# Nanobody edits against a putative endolysin protein

The target was a putative endolysin protein, or possibly one domain of it.

Target sequence: MKHFKLSEFCQSKTAKDHGIDMTPPARVKASLEALVVNVLDPLREAVGKPIAVSSGYRPEKLNELIGGAATSQHSLGQAADINIGGMAPKQVCELIIKLGLPFDQLIMEFGRWTHVSYGPRNRRQVLTAKSVNGRTVYTPGL

Starting nanobody, numbered sequentially: EVQLVESGGGVVQPGGSLRLSCVASRIIVSSRIMAWYRQTPGNQRDWLATINTEGELFYADSVKGRFTVSRDNAKNTVYLQMNSLRPEDTALYYCRDQEYGYWGQGTLVTVSS

Here is the predicted structure of the unmutated complex.
Amino acid sequence: MKHFKLSEFCQSKTAKDHGIDMTPPARVKASLEALVVNVLDPLREAVGKPIAVSSGYRPEKLNELIGGAATSQHSLGQAADINIGGMAPKQVCELIIKLGLPFDQLIMEFGRWTHVSYGPRNRRQVLTAKSVNGRTVYTPGL
Amino acid sequence: EVQLVESGGGVVQPGGSLRLSCVASRIIVSSRIMAWYRQTPGNQRDWLATINTEGELFYADSVKGRFTVSRDNAKNTVYLQMNSLRPEDTALYYCRDQEYGYWGQGTLVTVSS
């Protein structure tokens, strides 16, 4: 891992406030390293500026507490929510696609951040998440 | 089956230049996102450069201004022109079909006096 520390993916104020252990098991560490090596390090080098990680590993208890999907890739250490200063989330998504970086899911979430995942499947699924009447709706594309 | 064959590696002095080639079979390189990576022993494969289907070029910070990716559609070949080589550029160099994850076998570049 060239540009990231594992700790950047294992922090949550909500987890701290609720006494939830953020220590990643070995399998989760390996998944986070794979995400960084294959996606985030190349992206960081291409943009030449820091990538902010707002969410990485979510232990099952944390994921439930915040209303995340039971099958969330964050709980497997396979996903990160990111932002890059001076770039809209759509621009971040477009750059990941243009670089040809491998990913399983790439989601522009609520116009506010980019969710990217990397794992065994790497479907290159590109989605937009929006809130419609209080529900999350996913549509193909950006 | 898709094959990617890198060539053009060798031994070169610091400050020297090499051009690597990646010849593809059973794909058309102009219709794929193609990239170059390198790997030193005991380390991860590092992304270096991408040429996408629209001909846009992207480079890692460590090689910007020194390396150039290009392609020749008539030869179905992707190139990596490496200038101002440094000892830290010593590595096994791979080309990759980014969309499908196909790798070549690699070509060794050694930069030493």
């Amino acid at each position: 891992m060239k540009h990231f520390k594992l700790s950047e993916f294992c922090q949550s104020k909500t987890a701290k406030d609720h006494g939830i252990d953020m220590t990643p098991p070995a399998r989760v560490k390996a998944s986070l390293e794979a995400l960084v090596v294959n996606v985030l390090d190349p992206l960081r080098e291409a943009v030449g500026k820091p990538i902010a990680v707002s969410s990485g590993y979510r232990p099952e208890k944390l994921n439930e507490l915040i209303g995340g999907a039971a099958t969330s890739q964050h709980s497997l250490g396979q996903a990160a929510d990111i932002n890059i200063g001076g770039m809209a989330p759509k621009q971040v998504c477009e750059l990941i696609i243009k670089l040809g970086l491998p990913f399983d899911q790439l989601i522009m979430e609520f116009g506010r951040w980019t969710h990217v995942s990397y794992g065994p499947r790497n479907r290159r699924q590109v989605l937009t998440a929006k809130s419609v009447n209080g529900r999350t709706v996913y549509t193909p594309g950006l | 089956e898709v094959q990617l064959v890198e060539s053009g590696g060798g031994v070169v002095q610091p400050g020297g230049s090499l051009r690597l080639s990646c010849v593809a079979s059973r794909i058309i390189v102009s219709s794929r996102i193609m990239a170059w990576y390198r790997q030193t022993p005991g380390n991860q494969r590092d992304w270096l450069a991408t040429i996408n289907t629209e001909g846009e070029l992207f480079y890692a910070d460590s090689v910007k201004g020194r390396f150039t990716v290009s392609r020749d559609n008539a030869k179905n070949t992707v190139y990596l022109q490496m200038n101002s080589l440094r000892p830290e550029d010593t590595a096994l160099y791979y080309c990759r079909d980014q969309e499908y994850g196909y790798w070549g076998q690699g070509t060794l570049v050694t930069v030493s006096s």

All structures and changes in binding were predicted, not measured.

1. Q98->Y. Nanobody Q98, in CDR3, hydrogen-bonded to the backbone of target L99 and lay against target G100. For binding to the target, the edit was predicted to be detrimental. The mutant could not be placed reliably, perhaps because a rigid ring could not reproduce the amide's backbone bond. The starting design remained the current lead.

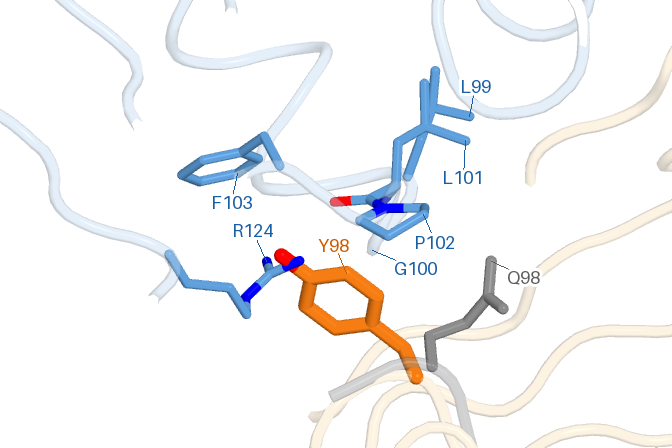
Q98->Y overlaid on the earlier pose near target L99, G100 and R124, with the old side chain gray, the new one orange and target residues blue. Only one of the repeated predictions is pictured each time, with dashes for its possible hydrogen bonds; the description keeps to bonds found in a majority of the models.

2. T50->Q. Nanobody T50, in CDR2, touched target L99 and hydrogen-bonded to its backbone. After the edit, the predicted affinity was lower, and it was dropped. No dependable binding position emerged; glutamine may have been too long and polar for this spot beside a leucine.

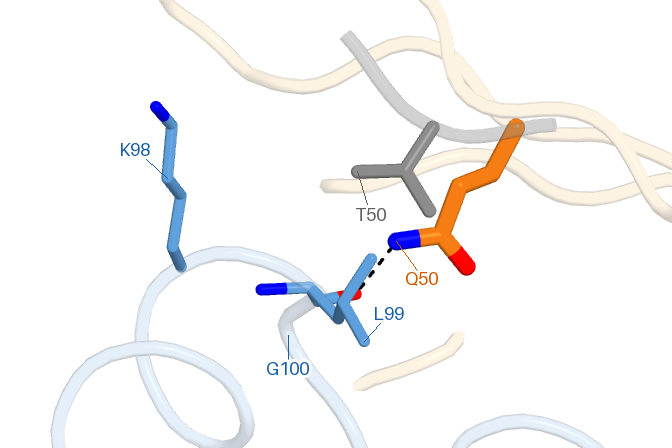
T50->Q beside target K98, L99 and G100.

3. F58->Y. Nanobody F58, in CDR2, rested on target L95, K98 and L99, at the end of a helix. The edit probably improved binding, according to the prediction, and the mutant became the current lead. Tyrosine kept both leucines but not K98. Nanobody W47, E56 and A60 also lost packing against target A46, K98 and E45, respectively, so the contacts did not explain the gain.

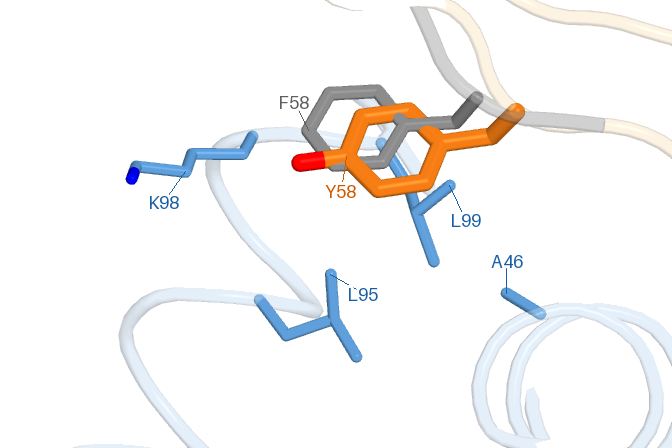
F58->Y among target A46, L95, K98 and L99.

4. E99->I. Nanobody E99, in CDR3, only grazed target R124. Predicted binding after the edit was much stronger, and it was kept alongside F58->Y. Isoleucine settled against R124, plausibly offering nonpolar surface to the arginine's long side chain where glutamate had formed no salt bridge. Nanobody W47 gained contact with target E45 and A46, and E56 with target K98. Meanwhile T50 lost its bond to the target L99 backbone, and nanobody D61 and K64 lost contacts with target E45.

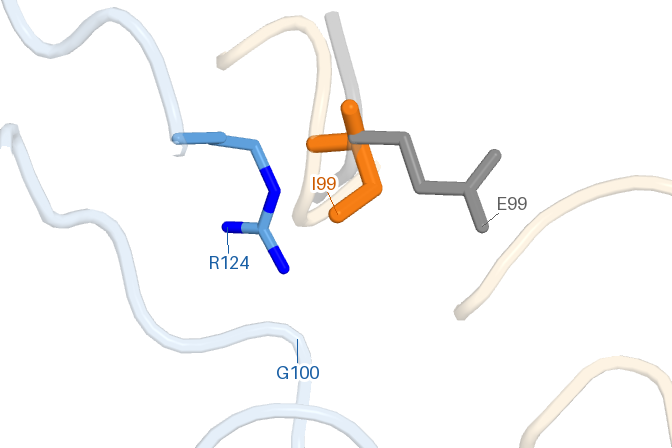
E99->I next to target G100 and R124.

5. Y58->W. In the current lead, nanobody Y58 covered target L95, K98 and L99. The computed consequence was weakened binding, so tyrosine stayed. Tryptophan reached the same residues, but nanobody E56 lost its packing against target K98, and D61 a backbone hydrogen bond with target E45. The larger ring may have nudged the nanobody out of position.

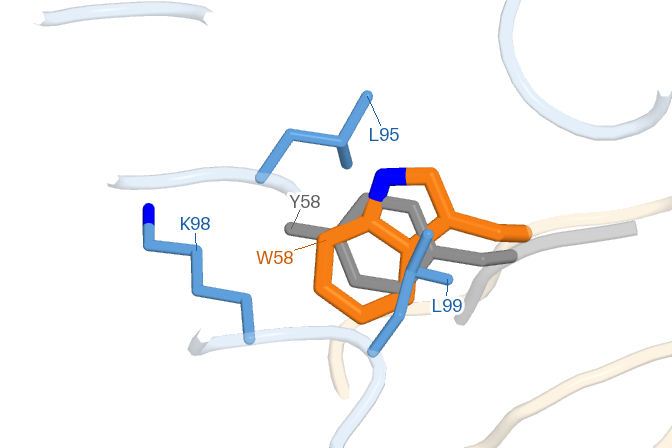
Y58->W against target L95, K98 and L99.

6. E56->R. Nanobody E56, in CDR2, lay along target K98 and formed a salt bridge with it. The edit was predicted to be highly detrimental to binding and was discarded. The complex could not be modelled with confidence, likely because two positive charges now met in place of an attractive pair.

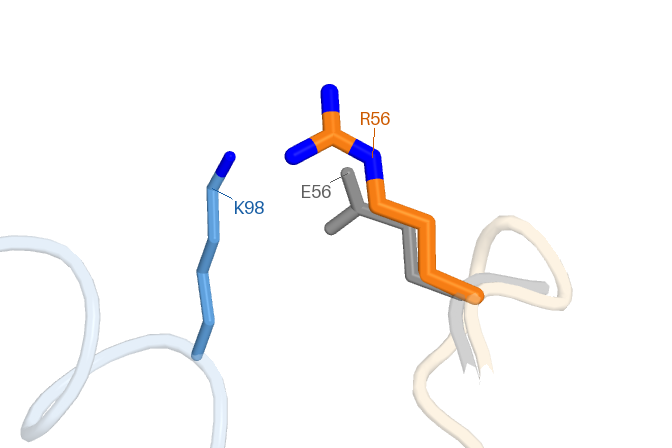
E56->R overlaid on the earlier pose beside target K98.

7. I33->Q. Nanobody I33, in CDR1, sat against G100 in a target loop. After the edit, the computed affinity was much lower, and isoleucine was retained. The mutant's placement was uncertain. Glycine leaves the backbone open to close approach, and a branched hydrophobic side chain probably covered it better than a flexible polar one.

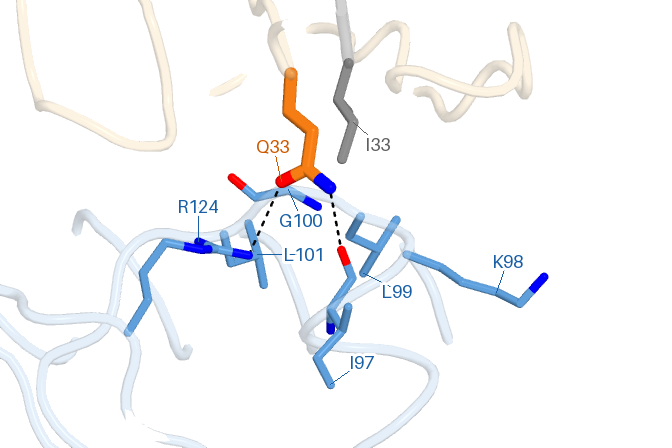
I33->Q near target L99, G100 and L101.

8. I99->V. Nanobody I99 leaned on target R124. By prediction, the edit probably made no real difference to binding, and the current lead was unchanged. Valine still met R124, suggesting that a branched aliphatic side chain one carbon shorter was enough.

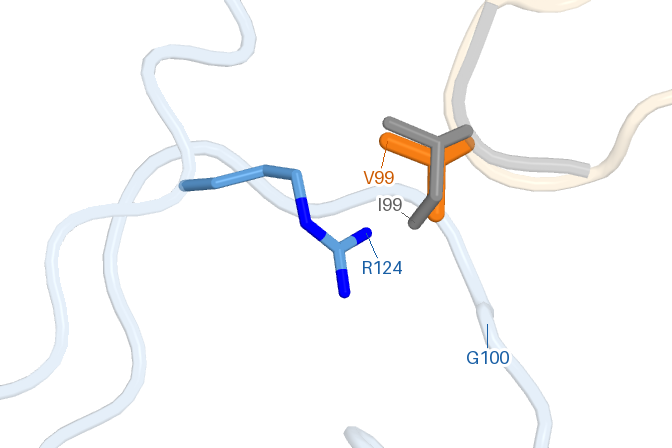
I99->V next to target G100 and R124.

9. I99->F. This replaced the same nanobody isoleucine that lay against target R124. Modelled binding after the edit was far weaker, and it was not kept. Phenylalanine also contacted R124, so the contacts alone did not account for the loss. Given the valine result, the site seemed to favor a compact shape over hydrophobic bulk.

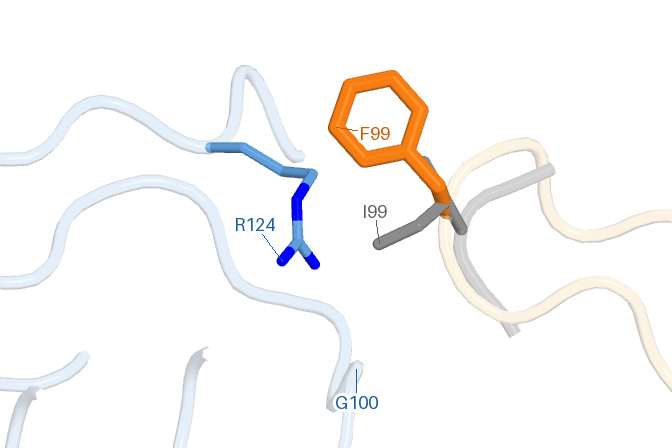
I99->F next to target G100 and R124.

10. E56->S. Nanobody E56 was the salt-bridge partner of target K98. The predicted consequence was weakened binding, and glutamate stayed. Serine made no lasting contact with the target, presumably being too short and lacking the charge. The penalty was milder than with arginine, consistent with removing an attraction without adding a repulsion.

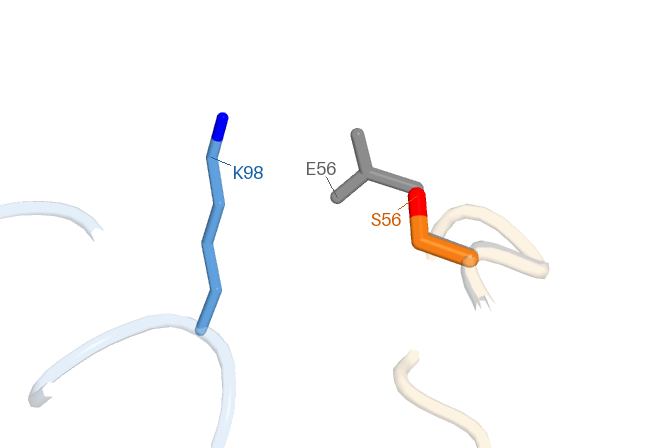
E56->S near target K98.

11. E56->F. The edit again replaced the nanobody glutamate paired with target K98. For binding, it was computed to be strongly detrimental and was set aside. No trustworthy arrangement of the complex was found. Phenylalanine could not form the salt bridge, and its bulk may explain why it fared worse than serine.

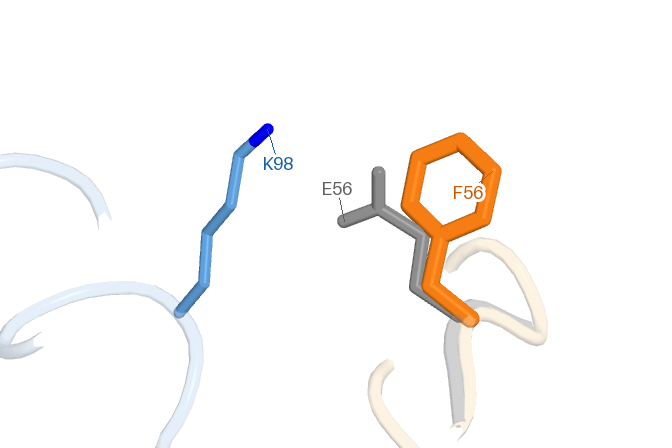
E56->F overlaid on the earlier pose beside target K98.

12. N52->Y. Nanobody N52, in CDR2, made only glancing contact with target K98. After the edit, the expected affinity was much lower, so asparagine remained. The mutant had no well-defined position on the target. A large ring may have crowded K98 or distorted CDR2: slight contact did not necessarily mean spare room.

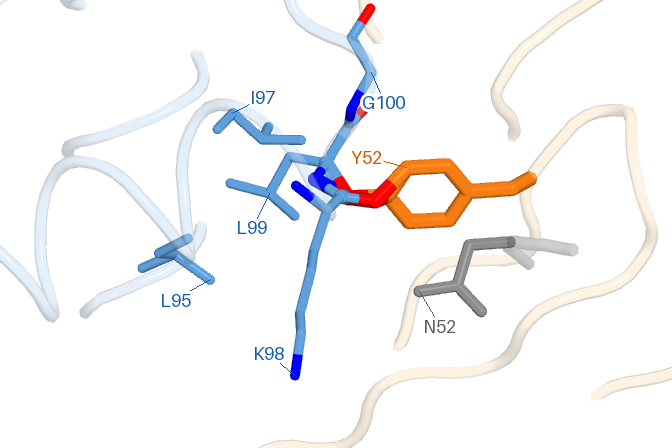
N52->Y near target L95, I97, K98 and L99.

13. Y58->R. Nanobody Y58 spanned target L95, K98 and L99. Going by the prediction, the edit probably impaired binding severely, and it was dropped. The complex was not reliably modelled. Arginine would have removed the ring from two leucines and brought a positive charge near a lysine, either of which could have hurt.

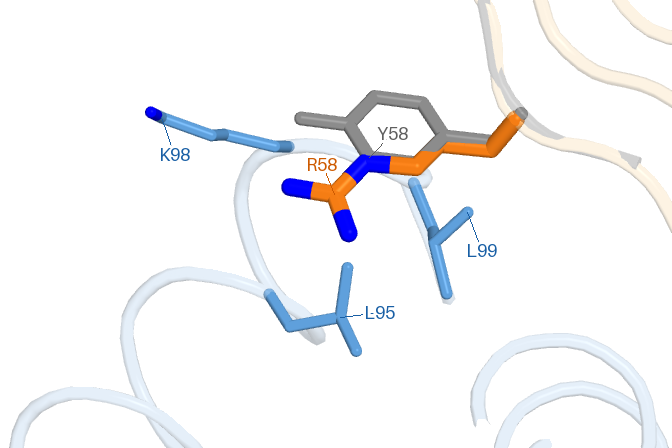
Y58->R overlaid on the earlier pose by target L95, K98 and L99.

14. Y59->V. Nanobody Y59, in CDR2, just brushed target E45 and A46. Predicted binding after the edit was stronger, and this mutant became the current lead. Valine itself hardly reached target E45, but nanobody S62 gained a hydrogen bond to that glutamate. The benefit was probably indirect, with the smaller side chain letting the neighboring framework settle against the target helix.

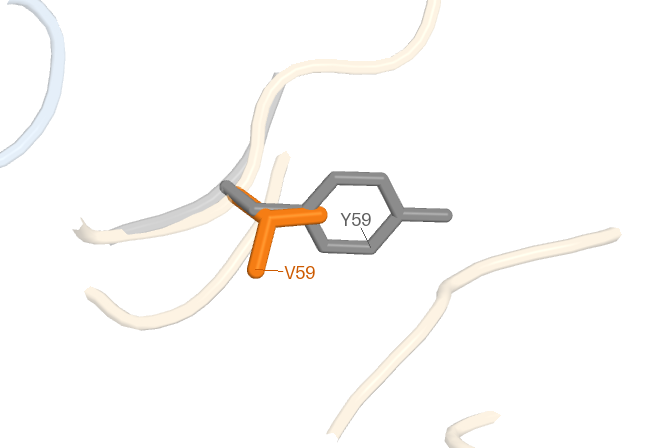
Y59->V, with no target residue near enough to be drawn.

15. T50->D. In the current lead, nanobody T50 rested against target L99 without the original hydrogen bond. The computed consequence was greatly weakened binding, and threonine was kept. The mutant could not be positioned with confidence. Like glutamine, aspartate lacked threonine's methyl group, and burying its charge against a leucine was probably costly.

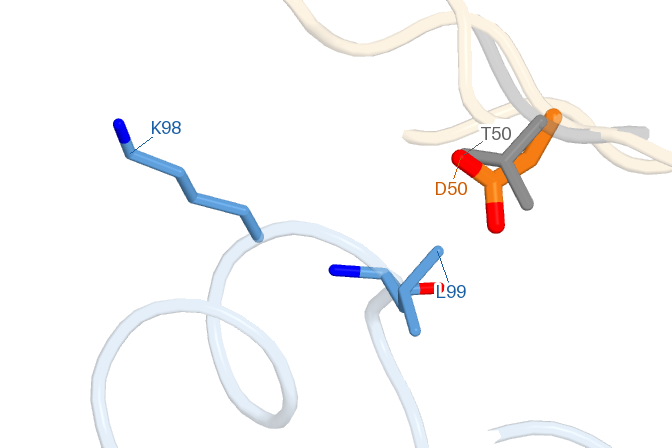
T50->D overlaid on the earlier pose near target K98 and L99.

16. Y58->K. The ring of nanobody Y58 lay across target L95, K98 and L99. The edit was predicted to be very detrimental to binding and was discarded. As with arginine, no credible binding position emerged, suggesting again that a flexible cation suited neither the leucines nor the lysine.

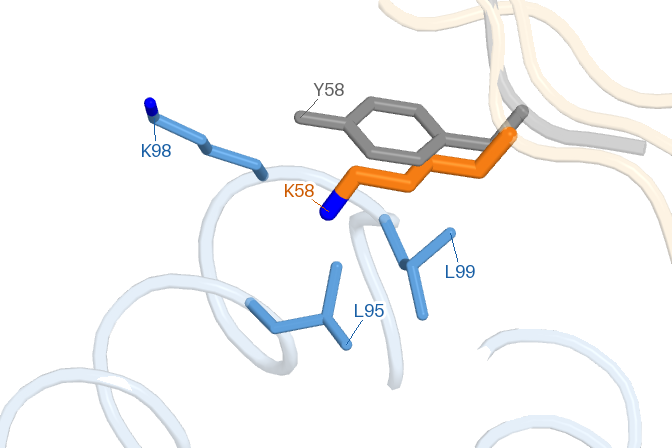
Y58->K overlaid on the earlier pose by target L95, K98 and L99.

17. Y58->F. This restored the nanobody's original residue in place of the tyrosine touching target L95, K98 and L99. After the edit, the predicted affinity was about the same, and the current lead stood. Phenylalanine made all three contacts. The six-membered ring therefore seemed to be what mattered, and tyrosine's earlier advantage may have depended on the surrounding sequence.

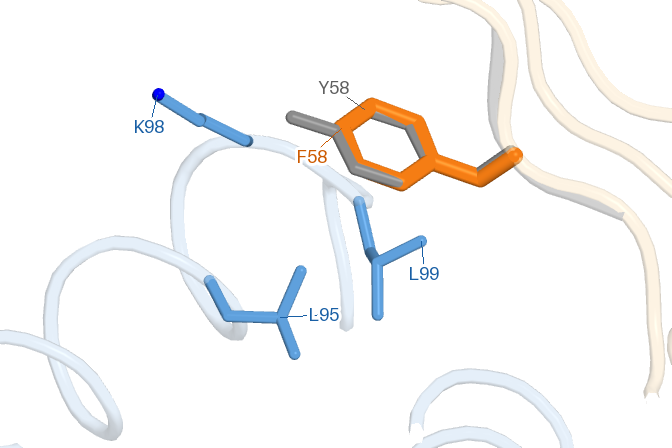
Y58->F against target L95, K98 and L99.

The best design overall was mutant 14, carrying F58->Y + Y59->V + E99->I. Its interface was modelled with confidence, and it was predicted to bind far better than the starting nanobody.

Final sequence: EVQLVESGGGVVQPGGSLRLSCVASRIIVSSRIMAWYRQTPGNQRDWLATINTEGELYVADSVKGRFTVSRDNAKNTVYLQMNSLRPEDTALYYCRDQIYGYWGQGTLVTVSS

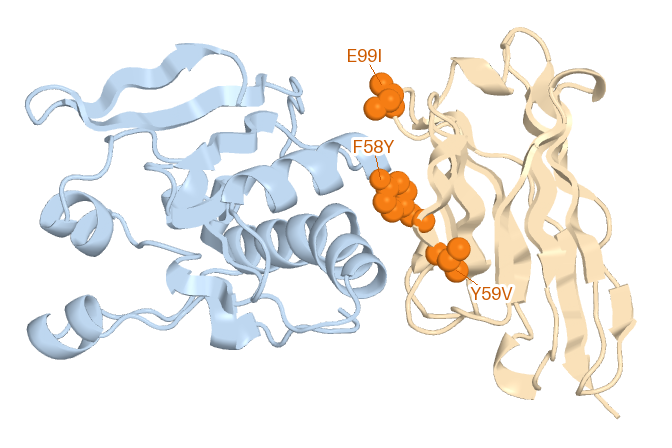
The final complex, with the target pale blue, the nanobody pale orange and the side chains changed from the start as orange spheres.

Around target L95, K98 and L99, the predictions favored tyrosine or phenylalanine at nanobody position 58, a small threonine at 50 and glutamate at 56 for the salt bridge. At target G100 and R124, they favored isoleucine at nanobody position 33, glutamine at 98 to bond with the target L99 backbone, and isoleucine or valine at 99.

The framework supplied the remaining contacts. Nanobody W47 covered target P42, E45, A46 and L99, while Q44 met target M1, V37 and D41. Nanobody A60, D61 and S62 gathered around target E45, apparently helped by valine at 59. These framework residues were never edited, so their individual importance was untested.

The predictions disfavored positive charges facing target K98 from nanobody positions 56 or 58, loss of the acid at 56, and longer or charged polar replacements at 33 or 50. They also argued against added bulk: tryptophan at 58, and aromatic rings at 52, 56, 98 or 99.